# Fitting a nanobody to an Exiguobacterium hydrolase

The surface this nanobody covers on its target, an alpha/beta hydrolase family protein from Exiguobacterium, consists of a helix, neighbouring strands and the loops around them. The helix mixes hydrophobic and charged side chains, while the end of the chain is polar.

Target sequence: MMAIGVSMGGFIAHGIMARQPIKALVAINGGGAYLEAERQFRVRDGRPAIKQEDVPWKLDPISVMDERPRLLLHGDADDIIPLSIQQFYHGTAVQAGMAQTTVLDVFPGVNHTVTDAMVKQLIAWLKHVKLQGATDGLHTFSSQ

Starting nanobody: EVQLVESGGGLVQAGGSLRLSCVASGINLDLTVMAWYRQPPGNERDWVATIIADLIFYADSVKGRFTVSRDNAKNTLYLQMNSLEPEDTATYYCWDLIRQIWGQGTLVTVSS

This is the structural model for those sequences.
Amino acid sequence: MMAIGVSMGGFIAHGIMARQPIKALVAINGGGAYLEAERQFRVRDGRPAIKQEDVPWKLDPISVMDERPRLLLHGDADDIIPLSIQQFYHGTAVQAGMAQTTVLDVFPGVNHTVTDAMVKQLIAWLKHVKLQGATDGLHTFSSQ
Amino acid sequence: EVQLVESGGGLVQAGGSLRLSCVASGINLDLTVMAWYRQPPGNERDWVATIIADLIFYADSVKGRFTVSRDNAKNTLYLQMNSLEPEDTATYYCWDLIRQIWGQGTLVTVSS
């Protein structure tokens, strides 16, 4: 089974990957660094700074790095969910030695939307992962 | 405007077959992620199947009994349901993940 999500569905998919034996993840315009995401949102919105106890490390998906395939798709002009949240997650994965299985593809000039180019990349990646013995079953997650 | 309309639901006896349709307007079915969900009476929506291009994924409960297909000329997604059981009784929905829209649903009732 694998999970795919867009926007808030992408955050949910990251959370499921960290806590369930899901075989693969796709997150489009979402994020897997919950504490970092909330920190950035509070700064943007002028709210009080977040404390670590508000998002315990063990509940943050960024605390779980392994070789399971992850595809992260994001526009660099996204002003709803900043690219930097997925970059933070991806950078942590790279430092943990997971660069071969956690992939971030950045789409220049793309805002908070899913383009044809993103979908084509998703299809190509899924075919690659399936050829390497990926599991059956795909859950999709609504952002609304 | 973008719209999904399901049809083909009805009453069928156990062991029977039914084919559902989802007609899409304003959507290129080759370049999106489409799914079938079902909502049994008094329960939450359950995932049934997902289609992405030529890749099709099924829930364990329907594998071997249900088949998804697509007709691009008619811009229509199909769900062929065979060997129906009373537990398959639900309102069936199609869903476009990219646009995050649902159809209005079509009711399937499987009698004993």

All structures and binding changes here come from a computational model that rates predicted interfaces, and none is measured. Residues are numbered sequentially along each chain, not by an antibody scheme.

At the start, the nanobody's CDR1 and CDR2 loops meet the target helix between Asp116 and Lys130. CDR2 and the framework cover the stretch around target Leu138, and CDR3 reaches target Val6, Val114, Val119, Ser142 and Ser143. Each design mutates the reference, the best nanobody so far, which is initially the starting sequence.

## The loops along the helix and strands

Problem 1. What follows from Phe57→Trp in CDR2, together with Trp95→Thr and Ile98→Gln in CDR3?

Solution. The design is predicted to bind far worse, with no reliable placement on the target. In the reference, Phe57 rests on target Gly137 and Leu138, Trp95 on Ser142, and Ile98 on Val114 and Val119. Polar glutamine may suit those valines poorly, though any of the mutations could be responsible.

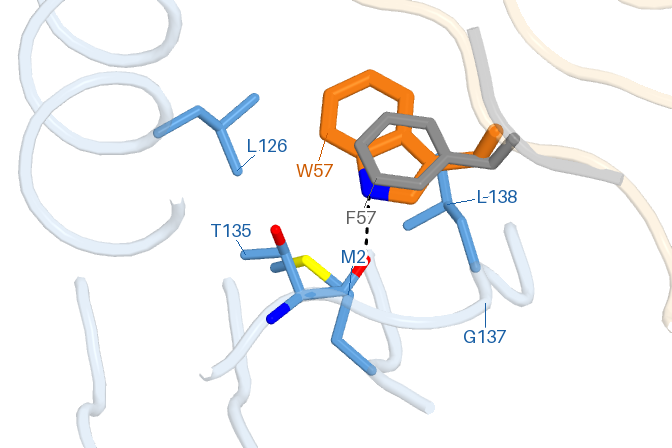
Phe57→Trp is shown near target Gly137 and Leu138, with the old side chain gray, the new one orange and target residues blue. Each close-up shows one of several predicted models, with close polar atoms joined by dashes; the discussion ignores those that don't recur across predictions.

Problem 2. How do Leu31→Ile in CDR1 and Asp54→Gly in CDR2 fare?

Solution. They come out far behind in the prediction. Leu31 lies against target Asp116 and Lys120, and Asp54 forms a salt bridge with target Lys127. Glycine removes that charge and isoleucine branches nearer the backbone, but the new complex is too uncertain to show what matters.

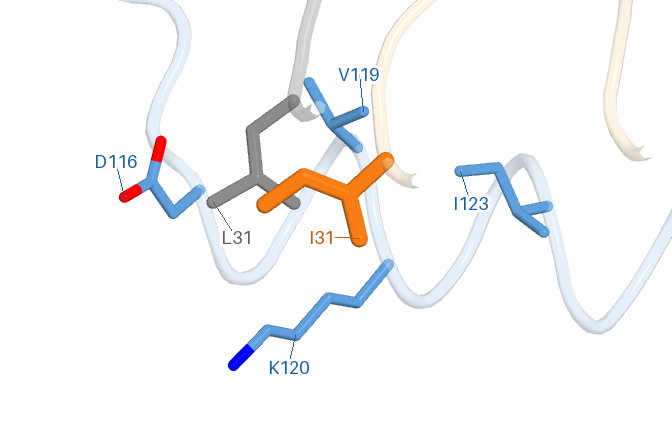
Leu31→Ile appears beside target Asp116, Val119, Lys120 and Ile123.

Problem 3. What is the effect of Asp30→Ala in CDR1, with Trp95→Tyr and Gln100→Asn in CDR3?

Solution. Predicted binding is far worse, and no dependable complex emerges. Asp30 only grazes target Ile123, Trp95 meets Ser142, and Gln100 hydrogen-bonds to Ser143. The shorter asparagine might fail to reach that serine.

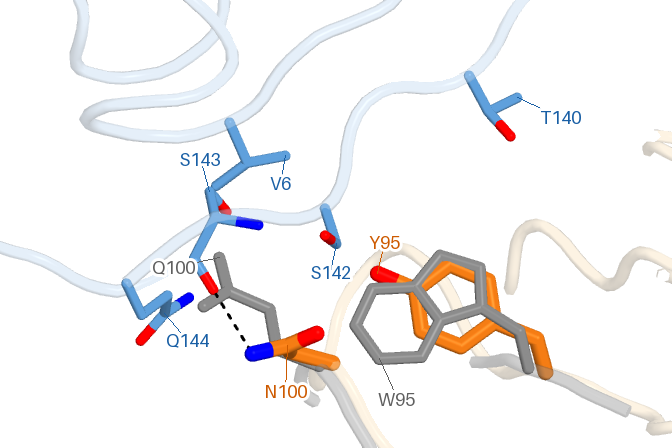
Gln100→Asn and Trp95→Tyr are drawn with target Thr140, Ser142 and Ser143.

Problem 4. Where do Thr50→Asn in CDR2 and Ile98→Leu in CDR3 leave the design?

Solution. It comes out behind in the prediction. Asn50 still touches target Leu138, and Leu98 adds target Thr115 and Asp116 to Val114 and Val119. Binder Gln100 gains target Val6, but binder Leu31 loses Asp116 and Lys120, and Ala53 loses Ile123. These losses along the helix may outweigh the gains.

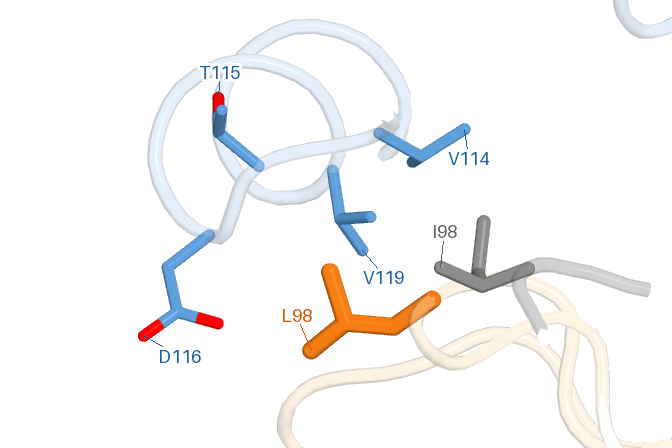
Ile98→Leu is shown with target Val114, Thr115, Asp116 and Val119.

Problem 5. What happens with Ala53→Pro in CDR2 and Leu97→Thr in CDR3?

Solution. The pair is predicted to bind much worse, with no trustworthy docking. Ala53 originally touches target Ile123, and Leu97 touches Val6. Proline may distort its loop, while threonine offers the valine less hydrophobic surface.

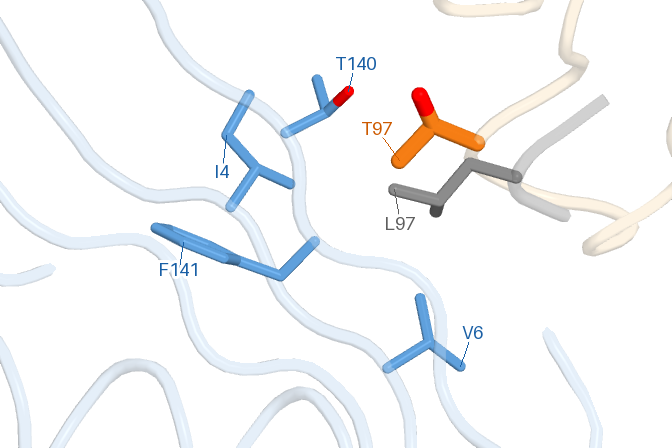
Leu97→Thr appears among target Ile4, Val6, Thr140 and Phe141.

## CDR1 and CDR2 beside the helix

Problem 6. How do Leu29→Val in CDR1 and Ile56→Thr in CDR2 compare with the reference?

Solution. They fall far behind in the prediction, and the binder's position becomes uncertain. Neither original residue touches the target consistently, so contacts do not explain the result. Altered loop support is one possibility.

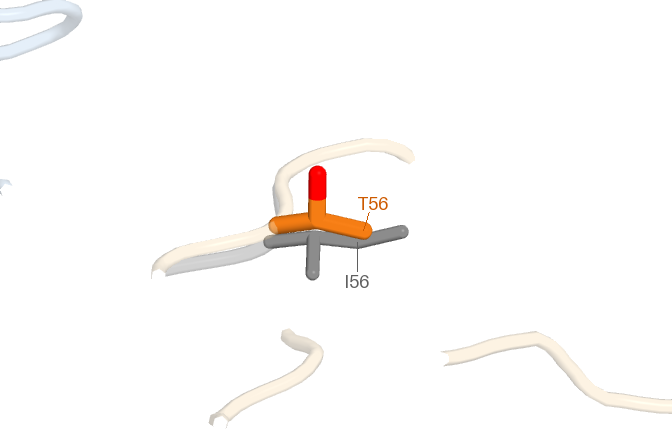
Ile56→Thr is shown with no target residue near enough to draw.

Problem 7. What do Asp30→Ser and Leu31→Arg in CDR1 do alongside Leu55→Tyr in CDR2?

Solution. The design is predicted to bind far worse, and its contacts cannot be assigned reliably. In the reference, Asp30 brushes target Ile123, Leu31 meets Asp116 and Lys120, and Leu55 meets Leu126 and Lys130. Arginine could be repelled by Lys120, or tyrosine's hydroxyl could be awkward to bury.

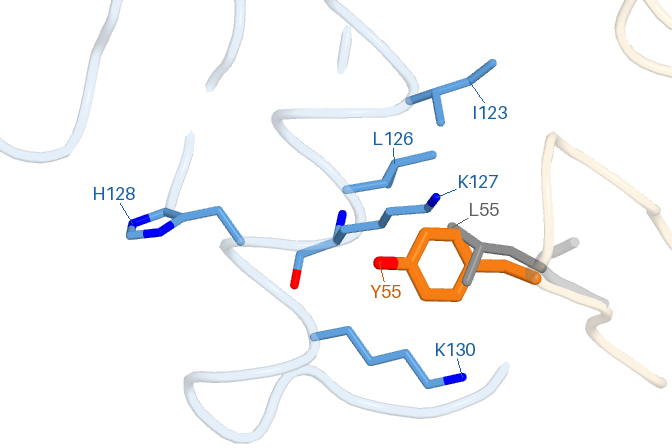
Leu55→Tyr, overlaid on the earlier design's pose, is shown near target Leu126, Lys127 and Lys130.

Problem 8. What comes of Asp30→His in CDR1 and Ala53→Ser in CDR2?

Solution. The prediction puts them far behind, without a settled complex. Both original residues face target Ile123, Asp30 only marginally. A bulkier ring or an added hydroxyl may fit poorly beside this hydrophobic side chain.

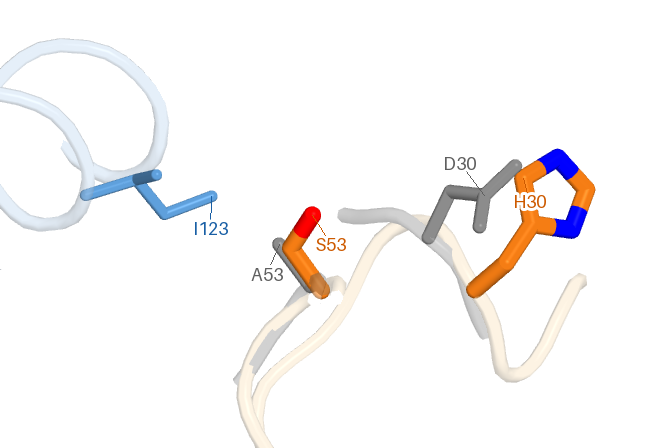
Ala53→Ser and Asp30→His are drawn with target Ile123.

Problem 9. How does Asp30→Ser fare when paired with Asp54→Gly?

Solution. Predicted binding is again far worse, with no reliable placement, so the start remains the reference. Asp30 has little contact with target Ile123 to lose, whereas glycine cannot keep the salt bridge to Lys127. Design 2 shares Asp54→Gly, which casts suspicion on it without isolating it.

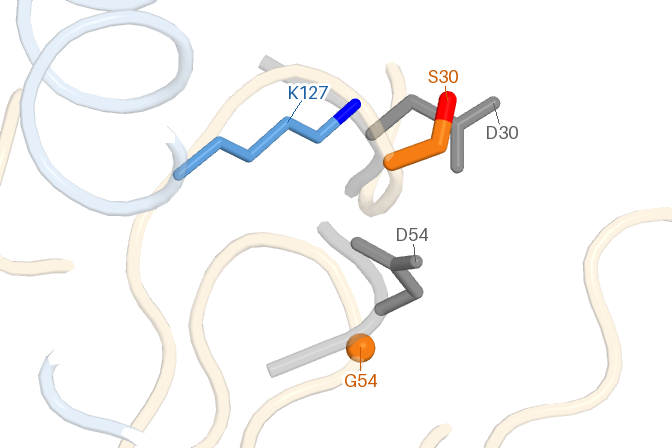
Asp54→Gly and Asp30→Ser appear with target Lys127.

## CDR3, the strands and the target's tail

Problem 10. What results from Ile56→Thr in CDR2, with Leu97→Phe and Gln100→Glu in CDR3?

Solution. This design is predicted to bind better and becomes the reference. Where Leu97 meets only target Val6, Phe97 spreads across Ile4, Gly5, Val6, Thr140, Phe141 and Ser142. Glu100 keeps the hydrogen bond to target Ser143, also bonds to its backbone and touches Ser142. Position 56 still has no steady contact.

In the framework, Tyr37 loses its bond to the target Thr140 backbone, and Trp47 its packing against Leu138. The broad aromatic contact plausibly compensates, though credit cannot be divided among the mutations.

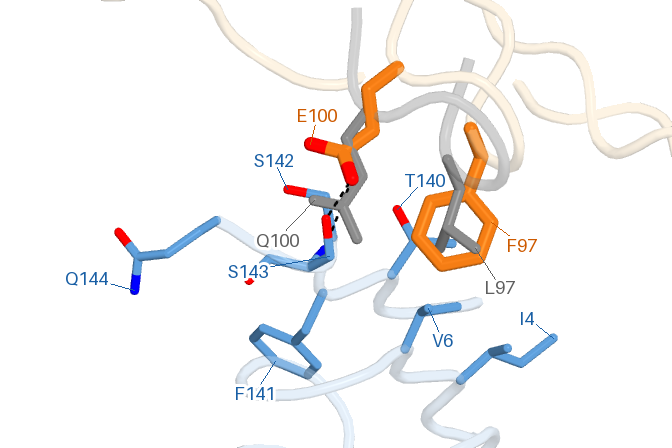
Leu97→Phe and Gln100→Glu are shown with target Ile4, Val6 and Thr140 through Gln144.

Problem 11. What do the CDR3 mutations Trp95→Tyr and Glu100→Thr do to this reference?

Solution. They come out ahead in the prediction, and both carry forward. Trp95 by now only skims target Ser142, and Tyr95 has no steady partner. Thr100 trades target Ser142 and the Ser143 hydrogen bonds for contact with Gln144. These contacts do not explain the gain. Tyr95 also occurs in design 3, so a mutation cannot be judged from one combination.

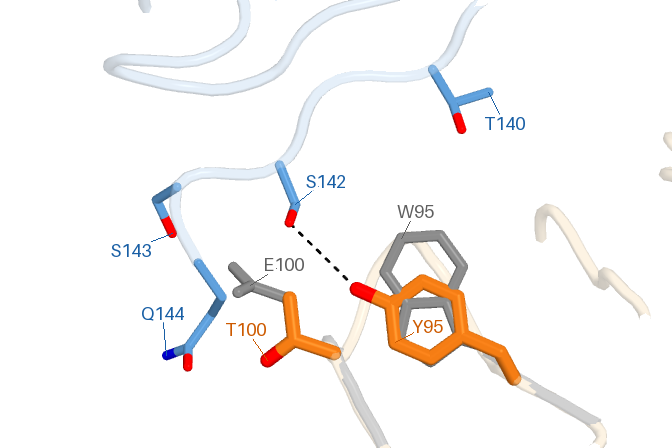
Glu100→Thr and Trp95→Tyr appear near target Thr140, Ser142, Ser143 and Gln144.

Problem 12. How does the design respond to Thr50→Ile in CDR2 and Phe97→Ser in CDR3?

Solution. It is predicted to bind far worse and cannot be placed with confidence. Thr50 sits against target Leu138, while Phe97 covers Ile4, Val6 and Thr140 through Ser142. Small, polar serine probably leaves that patch uncovered, although isoleucine may contribute too.

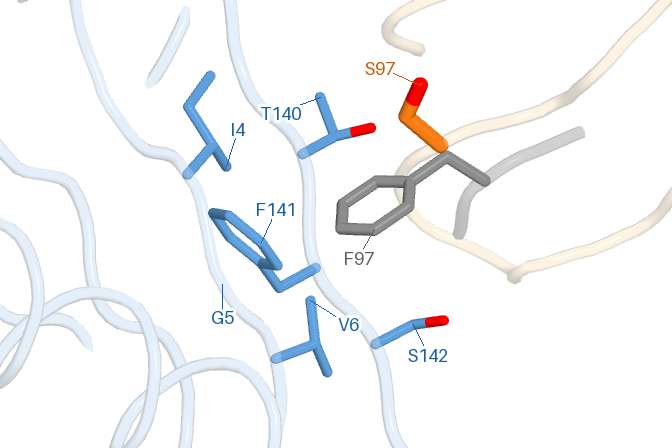
Phe97→Ser is drawn among target Ile4 through Val6 and Thr140 through Ser142.

Problem 13. What is the outcome of Tyr95→Gly and Thr100→Lys in CDR3?

Solution. The pair comes out far behind in the prediction. Position 95 still lacks steady contact, and Lys100 meets target Ser142 and Ser143 instead of Gln144. Binder Tyr37 gains a hydrogen bond to target Thr140, and Arg99 a salt bridge to Asp116, yet Phe97 loses Ile4 and Ile98 loses Val119. Glycine may loosen CDR3, costing hydrophobic packing that the polar gains do not replace.

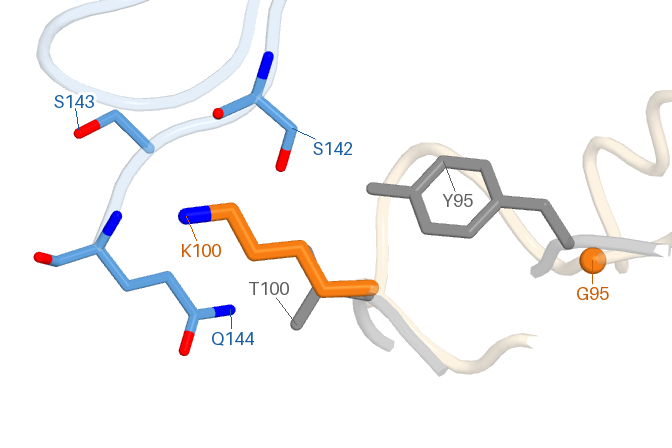
Thr100→Lys and Tyr95→Gly are shown with target Ser142, Ser143 and Gln144.

## The helix face and the flanks of CDR3

Problem 14. Where do Leu31→Ile in CDR1 and Tyr95→Ile in CDR3 stand?

Solution. They are predicted to bind far worse, leaving design 11 as the reference. Position 31 switches from target Lys120 to Asp116, binder Ile52 gains Ile123, and Phe97 again loses Ile4. Neither residue at 95 touches the target steadily, so a ring there may support CDR3 indirectly. Leu31→Ile, shared with design 2, is also suspect.

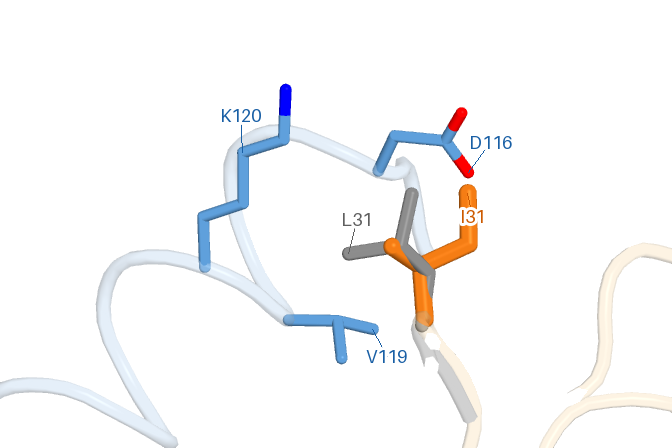
Leu31→Ile appears beside target Asp116, Val119 and Lys120.

Problem 15. What follows from Leu55→Phe in CDR2 and Thr100→Glu in CDR3?

Solution. The design comes out ahead in the prediction and becomes the reference. Phe55 retains target Leu126 and Lys130 and adds Lys127, plausibly because a flat ring suits the hydrocarbon stems of lysines. Glu100 gives up target Gln144 and recovers Ser142 and the hydrogen bonds to Ser143. Either mutation, or both, may supply the gain.

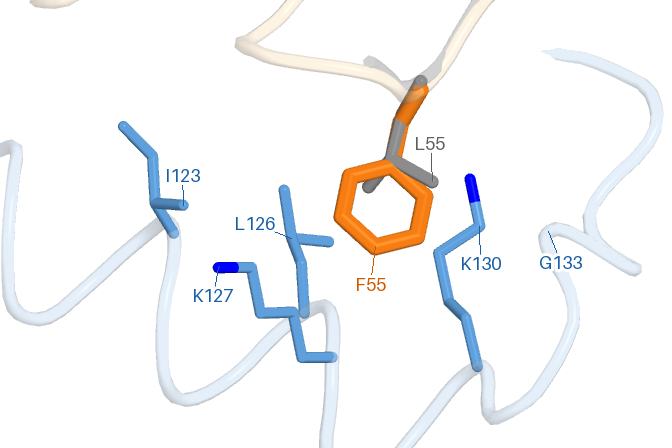
Leu55→Phe is shown with target Ile123, Leu126, Lys127 and Lys130.

## The whole interface

Design 15 is the best overall, predicted to bind far better than the start through a confidently modelled interface. It carries Leu55→Phe, Ile56→Thr, Trp95→Tyr, Leu97→Phe and Gln100→Glu.

Final nanobody: EVQLVESGGGLVQAGGSLRLSCVASGINLDLTVMAWYRQPPGNERDWVATIIADFTFYADSVKGRFTVSRDNAKNTLYLQMNSLEPEDTATYYCYDFIREIWGQGTLVTVSS

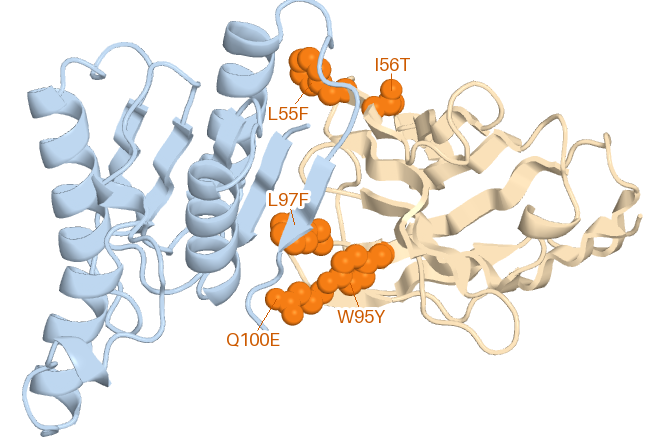
The final complex shows the target in pale blue and the binder in pale orange, with side chains that differ from the start as orange spheres.

The predictions favor broad hydrophobic coverage. Binder Phe97 lies over target Val6 and Thr140 through Ser142, Phe55 over Leu126, Lys127 and Lys130, and Ile98 against Val114 and Val119. Nonpolar Leu31, Ile52 and Ala53 of the binder line the helix, while Trp47, Thr50 and Phe57 surround target Leu138.

Polar partners complete the interface, with binder Lys63 pairing with target Asp136 and Glu100 bonding to Ser143, although threonine at 100 also appears in a favored design. At 95, the favored designs all keep an aromatic ring.

The predictions disfavor combinations that put small polar residues at 97, remove the ring at 95, or alter binder positions 29 to 31, 50, 53, 54 or 98. Because no mutation is tried alone, these warnings apply most firmly to the combinations themselves.